# Substitutions in a minibinder for ribosomal protein bL9

The target is large ribosomal subunit protein bL9.

Target sequence: MEVILLESIGKLGKLGDKVSVKGGFGRNYLVPQGKAVPATGDNVARFEERRAELEKAAADKLAAAQARAEQLNDLELSVVAKAGDEGKLFGSIGTRDIADAISGAGIAVEKSEVRLPAGVIRTIGEFDITVQLHPEVSAHLKLIVVAE

Starting binder sequence: GEEDEKEELLRILEEYLDILMRRRGISRERRERIIENVRRFFLRNYDNPETVEMILNFFMGDDDIDEEEFLEWIIERFQ

Predicted starting complex, target first:
């Protein structure tokens, strides 16, 4: 299935690119999410008419992500959790818990934006958290997990 | 950068899987568990170039992979 991208999507392509994708991915993700349109002749012509509007929207999204990153970068957040004698948590802290903690501090973050490369957190300590706000913008903060 | 592109591909995979699992009526708790397991697997193998190619092959190309078989494989492996 050929589609025209309405935004830049990393290795898939840039805004305005005509790319070949799996049919299910195109129909069930890219098109319904407003990230692409089928590459028909009419859609190609309509895309060229809309290019300036789409480029402005992309620039605005990037600028908004940069502003959010400035609020998040070098932030330190503390989370209290129940732990045993060796600092092992009775439960775990995942991306949803971290997103909730950041949002509780007044900065809106979705769990899908939080990155935990080593998986959920199971111990007390200090952890470097990456928040992916935009394909080109990430923020780095410190999460401090302390014993109750 | 290249790290940002890998992270973006993983995010797209997670969003796509969530959509497919919702259409099957899979509960929120199960979807979140499966997605977290998928994320952990690919992050553990993040530096392997085959990992990026594997993710791209789910999205790109002219050959259709059966979307239902793809989802069943994901659920069985990461549930």
């Amino acid at each position: 299935m050929e589609v025209i991208l309405l935004e830049s999507i990393g290795k898939l392509g840039k805004l305005g690119d005509k790319v070949s994708v799996k049919g299910g991915f195109g129909r069930n993700y890219l098109v319904p999410q407003g990230k692409a349109v089928p590459a028909t002749g009419d859609n190609v012509a309509r895309f060229e008419e809309r290019r300036a509007e789409l480029e402005k929207a992309a620039a605005d999204k990037l600028a908004a992500a940069q502003a959010r990153a400035e609020q998040l970068n070098d932030l330190e957040l503390s989370v209290v959790a129940k732990a045993g004698d060796e600092g092992k948590l009775f439960g775990s802290i995942g991306t949803r818990d971290i997103a909730d903690a950041i949002s509780g501090a007044g900065i809106a973050v979705e769990k899908s934006e939080v990155r935990l490369p080593a998986g959920v957190i199971r111990t007390i300590g200090e952890f470097d958290i990456t928040v992916q706000l935009h394909p080109e913008v990430s923020a780095h903060l410190k999460l401090i997990v302390v014993a109750e | 950068g290249e790290e940002d592109e890998k992270e973006e591909l993983l995010r797209i995979l997670e969003e796509y899987l969530d959509i497919l699992m919702r259409r099957r009526g899979i509960s929120r708790e199960r979807r979140e568990r499966i997605i977290e397991n998928v994320r952990r697997f690919f992050l553990r193998n993040y530096d392997n170039p085959e990992t990026v190619e594997m993710i791209l092959n789910f999205f790109m190309g002219d050959d259709d992979i059966d979307e239902e078989e793809f989802l069943e494989w994901i659920i069985e492996r990461f549930q």

All structures and binding effects described here are predicted by computation, not measured in a laboratory.

1. The first candidate carries E5A and E8I in the binder's first helix. E5 forms a salt bridge with target K11, while E8 rests against target I9 and P135 and hydrogen-bonds to the backbone of target G10. The modelled interface deteriorates, and the starting sequence remains the working design. A5 only grazes K11, and I8 keeps just the P135 contact. Thinner coverage of this target loop may be responsible.

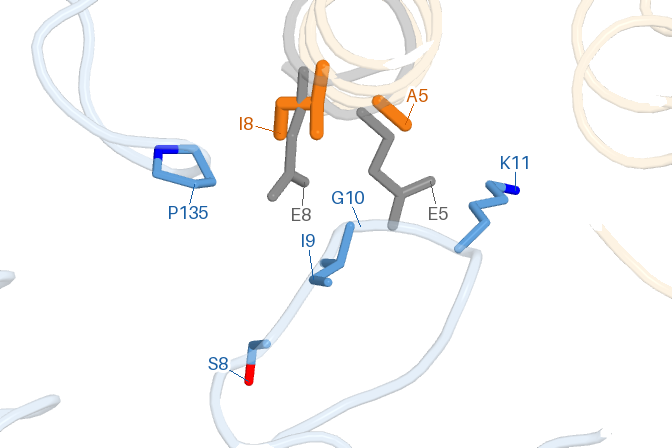
Binder substitutions E8I and E5A near target I9, G10, K11 and P135, with old side chains gray, new ones orange and target residues blue. Only one of the repeated predictions is pictured each time, with dashes for its possible hydrogen bonds; some don't hold up in repeat predictions, and the text doesn't count them.

2. E8V replaces the same glutamate, and L56Q alters a third-helix leucine lying against target K11. The modelled interface holds level, so neither is kept. Both new residues make only glancing contacts, but binder E3 gains a salt bridge with target R115 and binder G1 gains hydrogen bonds, which may compensate.

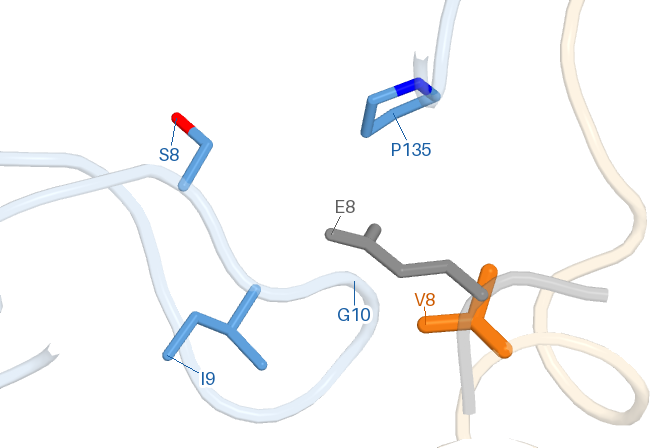
Binder E8V near target I9, G10 and P135.

3. I19S and F58Y come next. I19 sits against target Y29, whereas F58 only brushes target K22. The modelled interface deteriorates sharply. Y58 changes little, but S19 loses Y29 and scarcely reaches target N28. The likelier cause is the removal of a hydrophobic partner for the tyrosine ring.

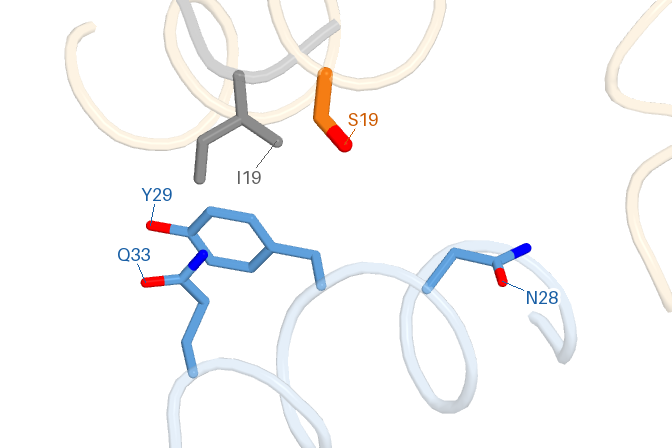
Binder I19S near target N28, Y29 and Q33.

4. D4G and L9K change two first-helix residues with little target contact: D4 skims target Q132, P135 and E136, and L9 skims target L12. A large deterioration follows, with no reliable model of the complex. The old contacts do not explain this. Glycine may loosen the helix, or lysine may be unwelcome in a hydrophobic position.

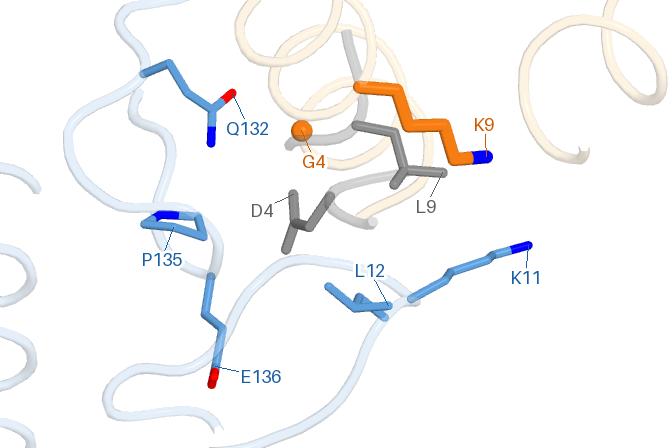
Binder D4G and L9K with target K11, L12, Q132, P135 and E136.

5. E7Y replaces a salt-bridge partner of target R115, and R23T replaces a hydrogen-bond partner of target N28. The modelled interface is essentially unchanged, and the working design stays. Y7 still lies against R115, while T23 makes no stable contact. Neither polar link appears indispensable.

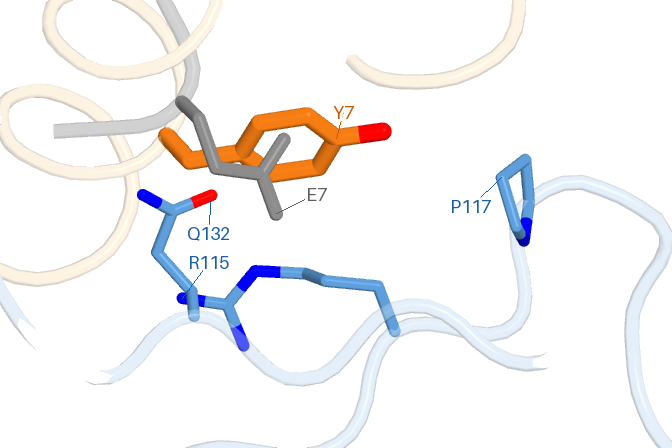
Binder E7Y near target R115, P117 and Q132.

6. E8D shortens the acid beside target G10, and R28N removes a second-helix positive charge near target R96. The model shows no real gain or loss, and neither is retained. D8 preserves the hydrogen bond to G10, suggesting that a shorter side chain suffices. Binder N28 has no steady partner, and relieving the repulsion brings no evident reward.

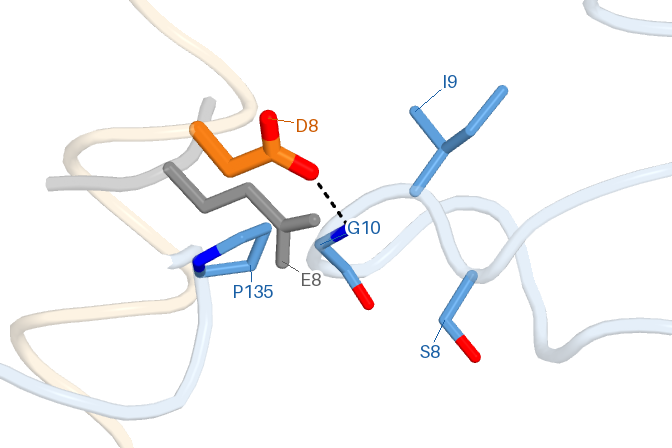
Binder E8D near target I9, G10 and P135.

7. This candidate pairs Y16T with L56I. Y16 packs against target F25 and Y29 and hydrogen-bonds to the F25 backbone, and L56 contacts target K11. The modelled interface deteriorates severely, and the binder cannot be placed with confidence. Threonine is probably too short to fill the tyrosine's place on this aromatic patch, although L56I may contribute.

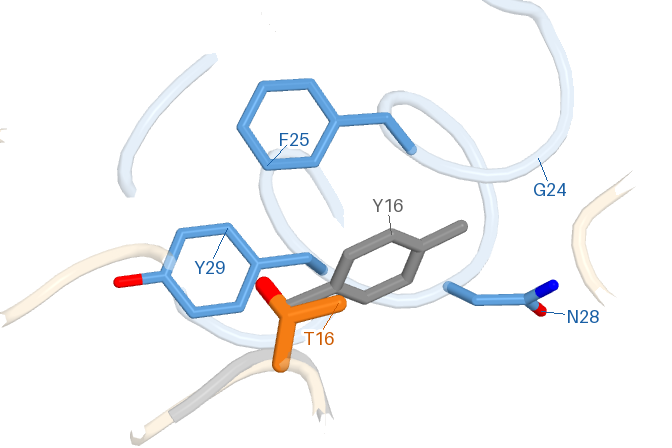
Binder Y16T, laid onto the earlier design's pose, near target G24, F25, N28 and Y29.

8. R11Q removes a positive charge near target R115. It comes with F59Q, at a residue that lies against target F25 and shares a backbone hydrogen bond with target K22. Together they make the modelled interface deteriorate. Q59 keeps both contacts, while Q11 has no lasting one. A polar amide may suit F25 poorly, and the arginine may be useful despite its charge.

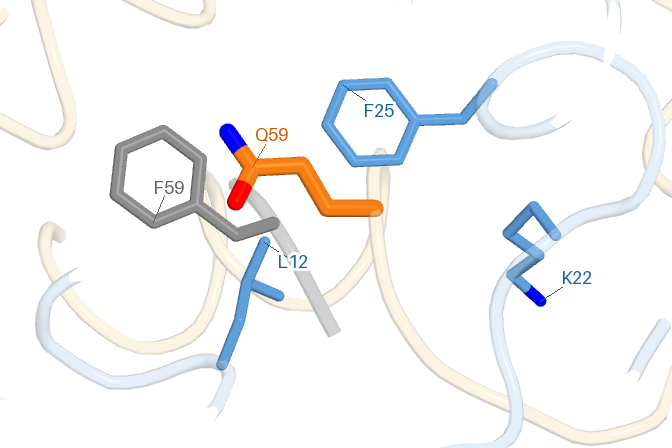
Binder F59Q near target L12, K22 and F25.

9. E7F and E8P replace the glutamates that bond to target R115 and G10, respectively. The modelled interface stays about the same, and both are set aside. F7 leans on target R115 and Q132, and P8 on target G10 and P135. Packing apparently can stand in for the polar bonds.

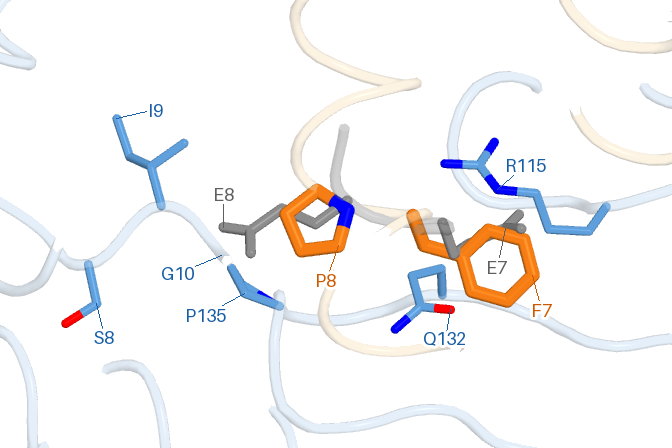
Binder E8P and E7F near target G10, R115, Q132 and P135.

10. E5P, R39M and F59L alter the partner of target K11, a second-helix arginine near target R115, and the phenylalanine on target F25. Little changes in the modelled interface, so the working design stands. P5 touches K11 without a salt bridge, and M39 has no steady contact. L59 preserves the phenylalanine's contacts, suggesting that a nonaromatic hydrophobe can serve.

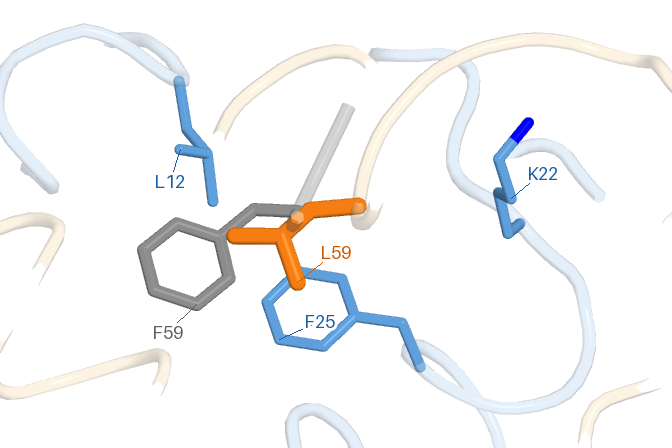
Binder F59L near target L12, K22 and F25.

11. E5L, which replaces the salt-bridge partner of target K11, joins L43A and E67D. L43 grazes target P117, while E67, in the fourth helix, contacts target G24 and hydrogen-bonds to target N28. The modelled interface deteriorates. L5 settles against target G10, A43 loses touch, and D67 keeps N28 but not G24. Shortening residue 43 or 67 may cost useful packing.

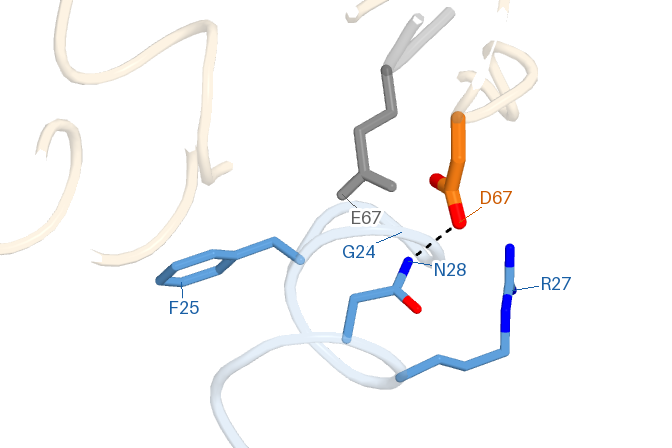
Binder E67D near target G24, F25, R27 and N28.

12. E7S and E8N put smaller neutral residues where glutamates meet target R115 and the target's I9–G10 loop. The modelled interface neither improves nor deteriorates, and the pair is dropped. S7 hydrogen-bonds to target Q132 instead, and N8 retains the G10 bond. Neither position seems to need a negative charge.

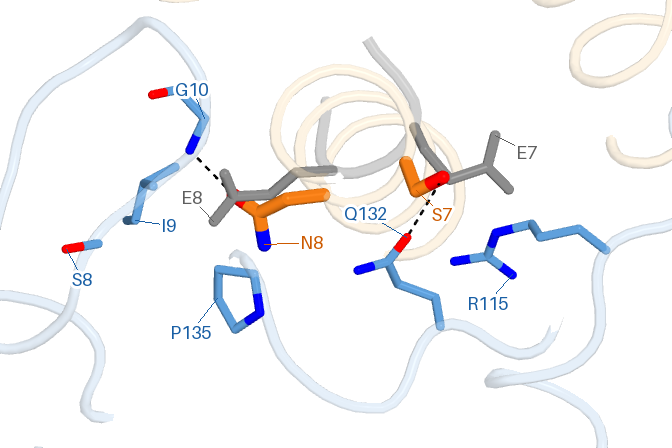
Binder E8N and E7S near target I9, G10, R115, Q132 and P135.

13. E8R, R11Q and E15A are combined. E8 bonds to target G10, R11 lies near target R115, and E15 hydrogen-bonds to target Y29. The deterioration in the modelled interface is large. R8 gains a salt bridge with the target's E7 but loses G10, Q11 makes only faint contacts, and A15 touches Y29 without bonding. The combined losses may outweigh the new bridge.

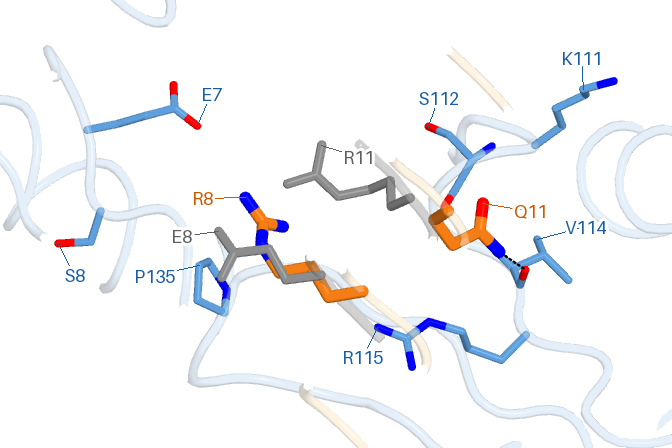
Binder E8R and R11Q near target E7, S112, R115 and P135.

14. G1S, D4A and F59L are tried together. G1 has no stable contact, D4 skims target Q132, P135 and E136, and F59 meets target K22 and F25. The modelled interface improves, and this becomes the working design. S1 brushes P135, A4 packs against it, and L59 keeps the old contacts. Alanine favors helices and removes an acid near E136, a plausible benefit, though its share is not isolated.

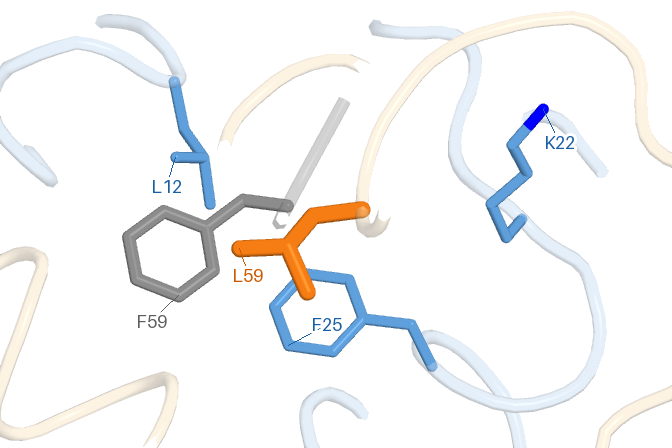
Binder F59L near target L12, K22 and F25.

15. R11Q is paired with M60R. R11 now has no steady contact, while M60, in a loop, nestles against target L12, V19 and V21. The modelled interface deteriorates. Q11 touches target S112, and R60 keeps L12 and hydrogen-bonds to the target K11 backbone but loses both valines. A charged side chain probably fits this hydrophobic patch poorly, although R11Q is again a suspect.

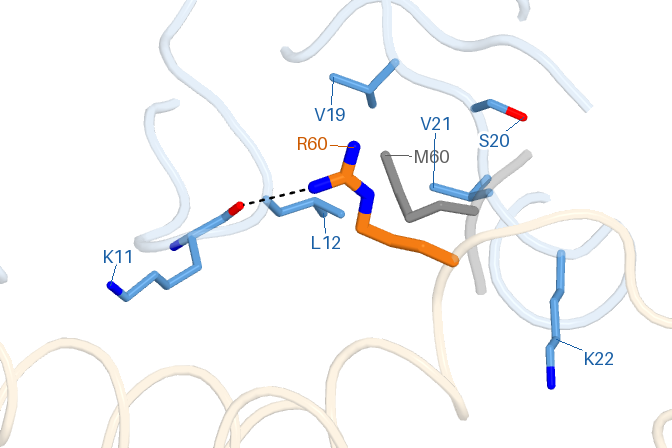
Binder M60R near target K11, L12, V19 and V21.

16. E5L and E8N now appear together. E5 forms a salt bridge with target K11, and E8 bonds to target G10 but lies near the target's negatively charged E7. The modelled interface improves, and both substitutions enter the working design. L5 packs against target G10, K11 and E136, N8 keeps the G10 bond, and binder S1 gains a backbone hydrogen bond with E136. Added packing and reduced repulsion may cooperate. Neither substitution brought a net gain in its earlier combination, so context seems to matter.

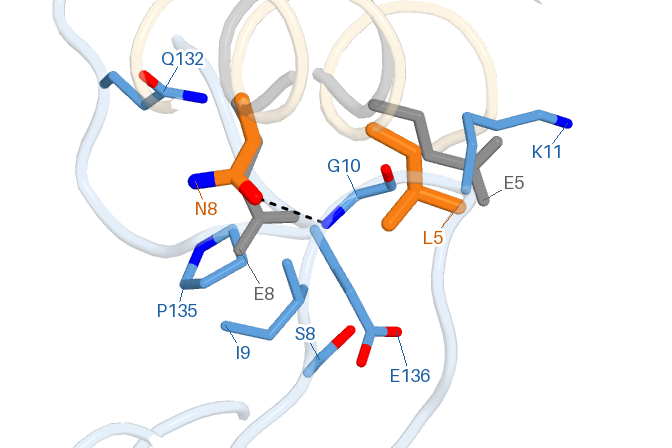
Binder E8N and E5L, with the old binder laid onto the new pose, near target G10, K11, P135 and E136.

17. L5F enlarges the residue on target G10, K11 and E136, and R23L replaces the arginine bonded to target N28. With these, the modelled interface deteriorates. F5 loses K11, as do binder E2 and L9, and L23 has no stable partner. Because candidate 5 tolerates losing R23, an awkward fit of the larger ring is the likelier cause.

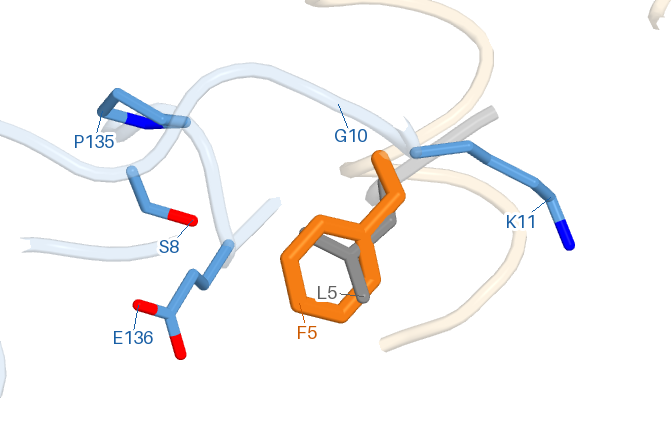
Binder L5F near target G10, K11, P135 and E136.

18. I12T alters a residue set against target I9, F25 and Y29, and L59F restores the phenylalanine beside target K22 and F25. The modelled interface improves, and both are carried forward. Each keeps its predecessor's contacts, so these alone do not explain the gain. Binder E7 and R39 now pack against target R115, perhaps reflecting a small shift in how the binder sits.

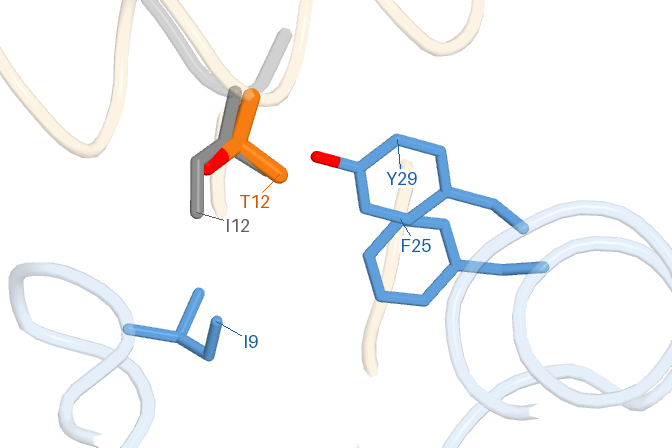
Binder I12T near target I9, F25 and Y29.

19. E7S, R11N and L56M are combined. E7 forms a salt bridge with target R115 and touches target Q132. R11 now rests against R115 and hydrogen-bonds to the target S112 backbone, while L56 contacts target K11 and L12. The modelled interface deteriorates markedly. M56 keeps its contacts and S7 bonds to Q132, but N11 hardly reaches R115, and binder E14 also loses its salt bridge there. Since candidate 12 tolerates E7S, losing R11 may be what unravels this network.

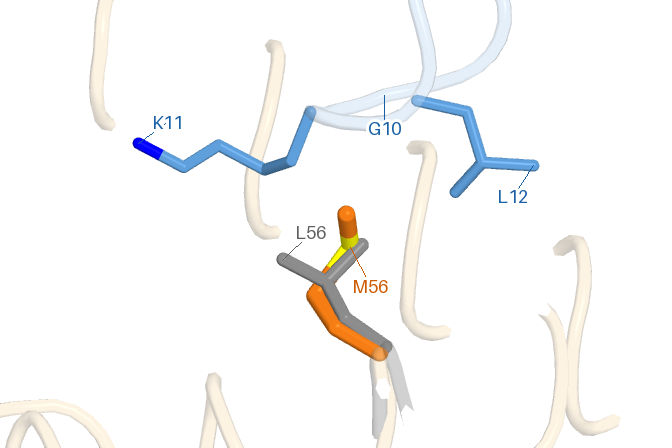
Binder L56M near target G10, K11 and L12.

The best design is candidate 18, which carries G1S, D4A, E5L, E8N and I12T. Its interface is confidently modelled and is predicted to be far better than that of the starting design.

Final binder sequence: SEEALKENLLRTLEEYLDILMRRRGISRERRERIIENVRRFFLRNYDNPETVEMILNFFMGDDDIDEEEFLEWIIERFQ

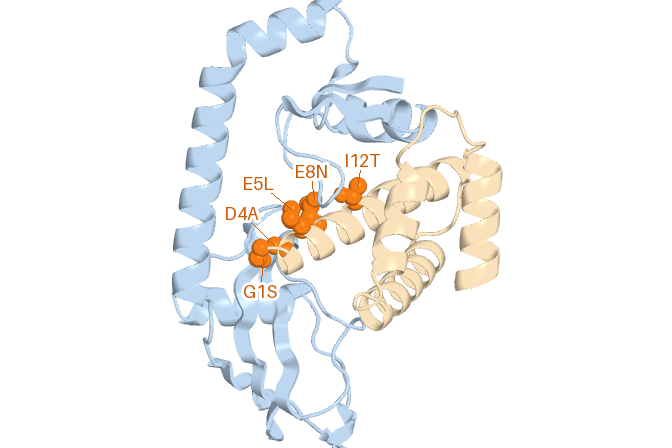
The final complex, with the target pale blue, the binder pale orange and side chains that differ from the start as orange spheres.

Because every candidate changes several residues, the preferences at single positions are inferences. Against target F25 and Y29, the predictions favor an aromatic Y16, hydrophobic I19, compact T12, hydrogen-bonding E15, and phenylalanine or leucine at binder position 59. Along the target's G10–L12 and P135–E136 loops, they favor small A4, medium-sized hydrophobic L5, neutral polar N8, and hydrophobic L9, L56 and M60. Binder residues 59 to 61 add backbone hydrogen bonds to target S20 and K22, and binder E67 reaches target G24 and N28.

Near target R115, binder position 7 is permissive, but the predictions favor keeping R11 despite its like charge, as every candidate that replaces it fares worse. They also argue against shrinking binder residues 16 or 19, and against glycine at 4, phenylalanine at 5, or positive charges at 8, 9 or 60. Overall, they favor close packing and hydrogen bonds to the target's backbone over any individual salt bridge.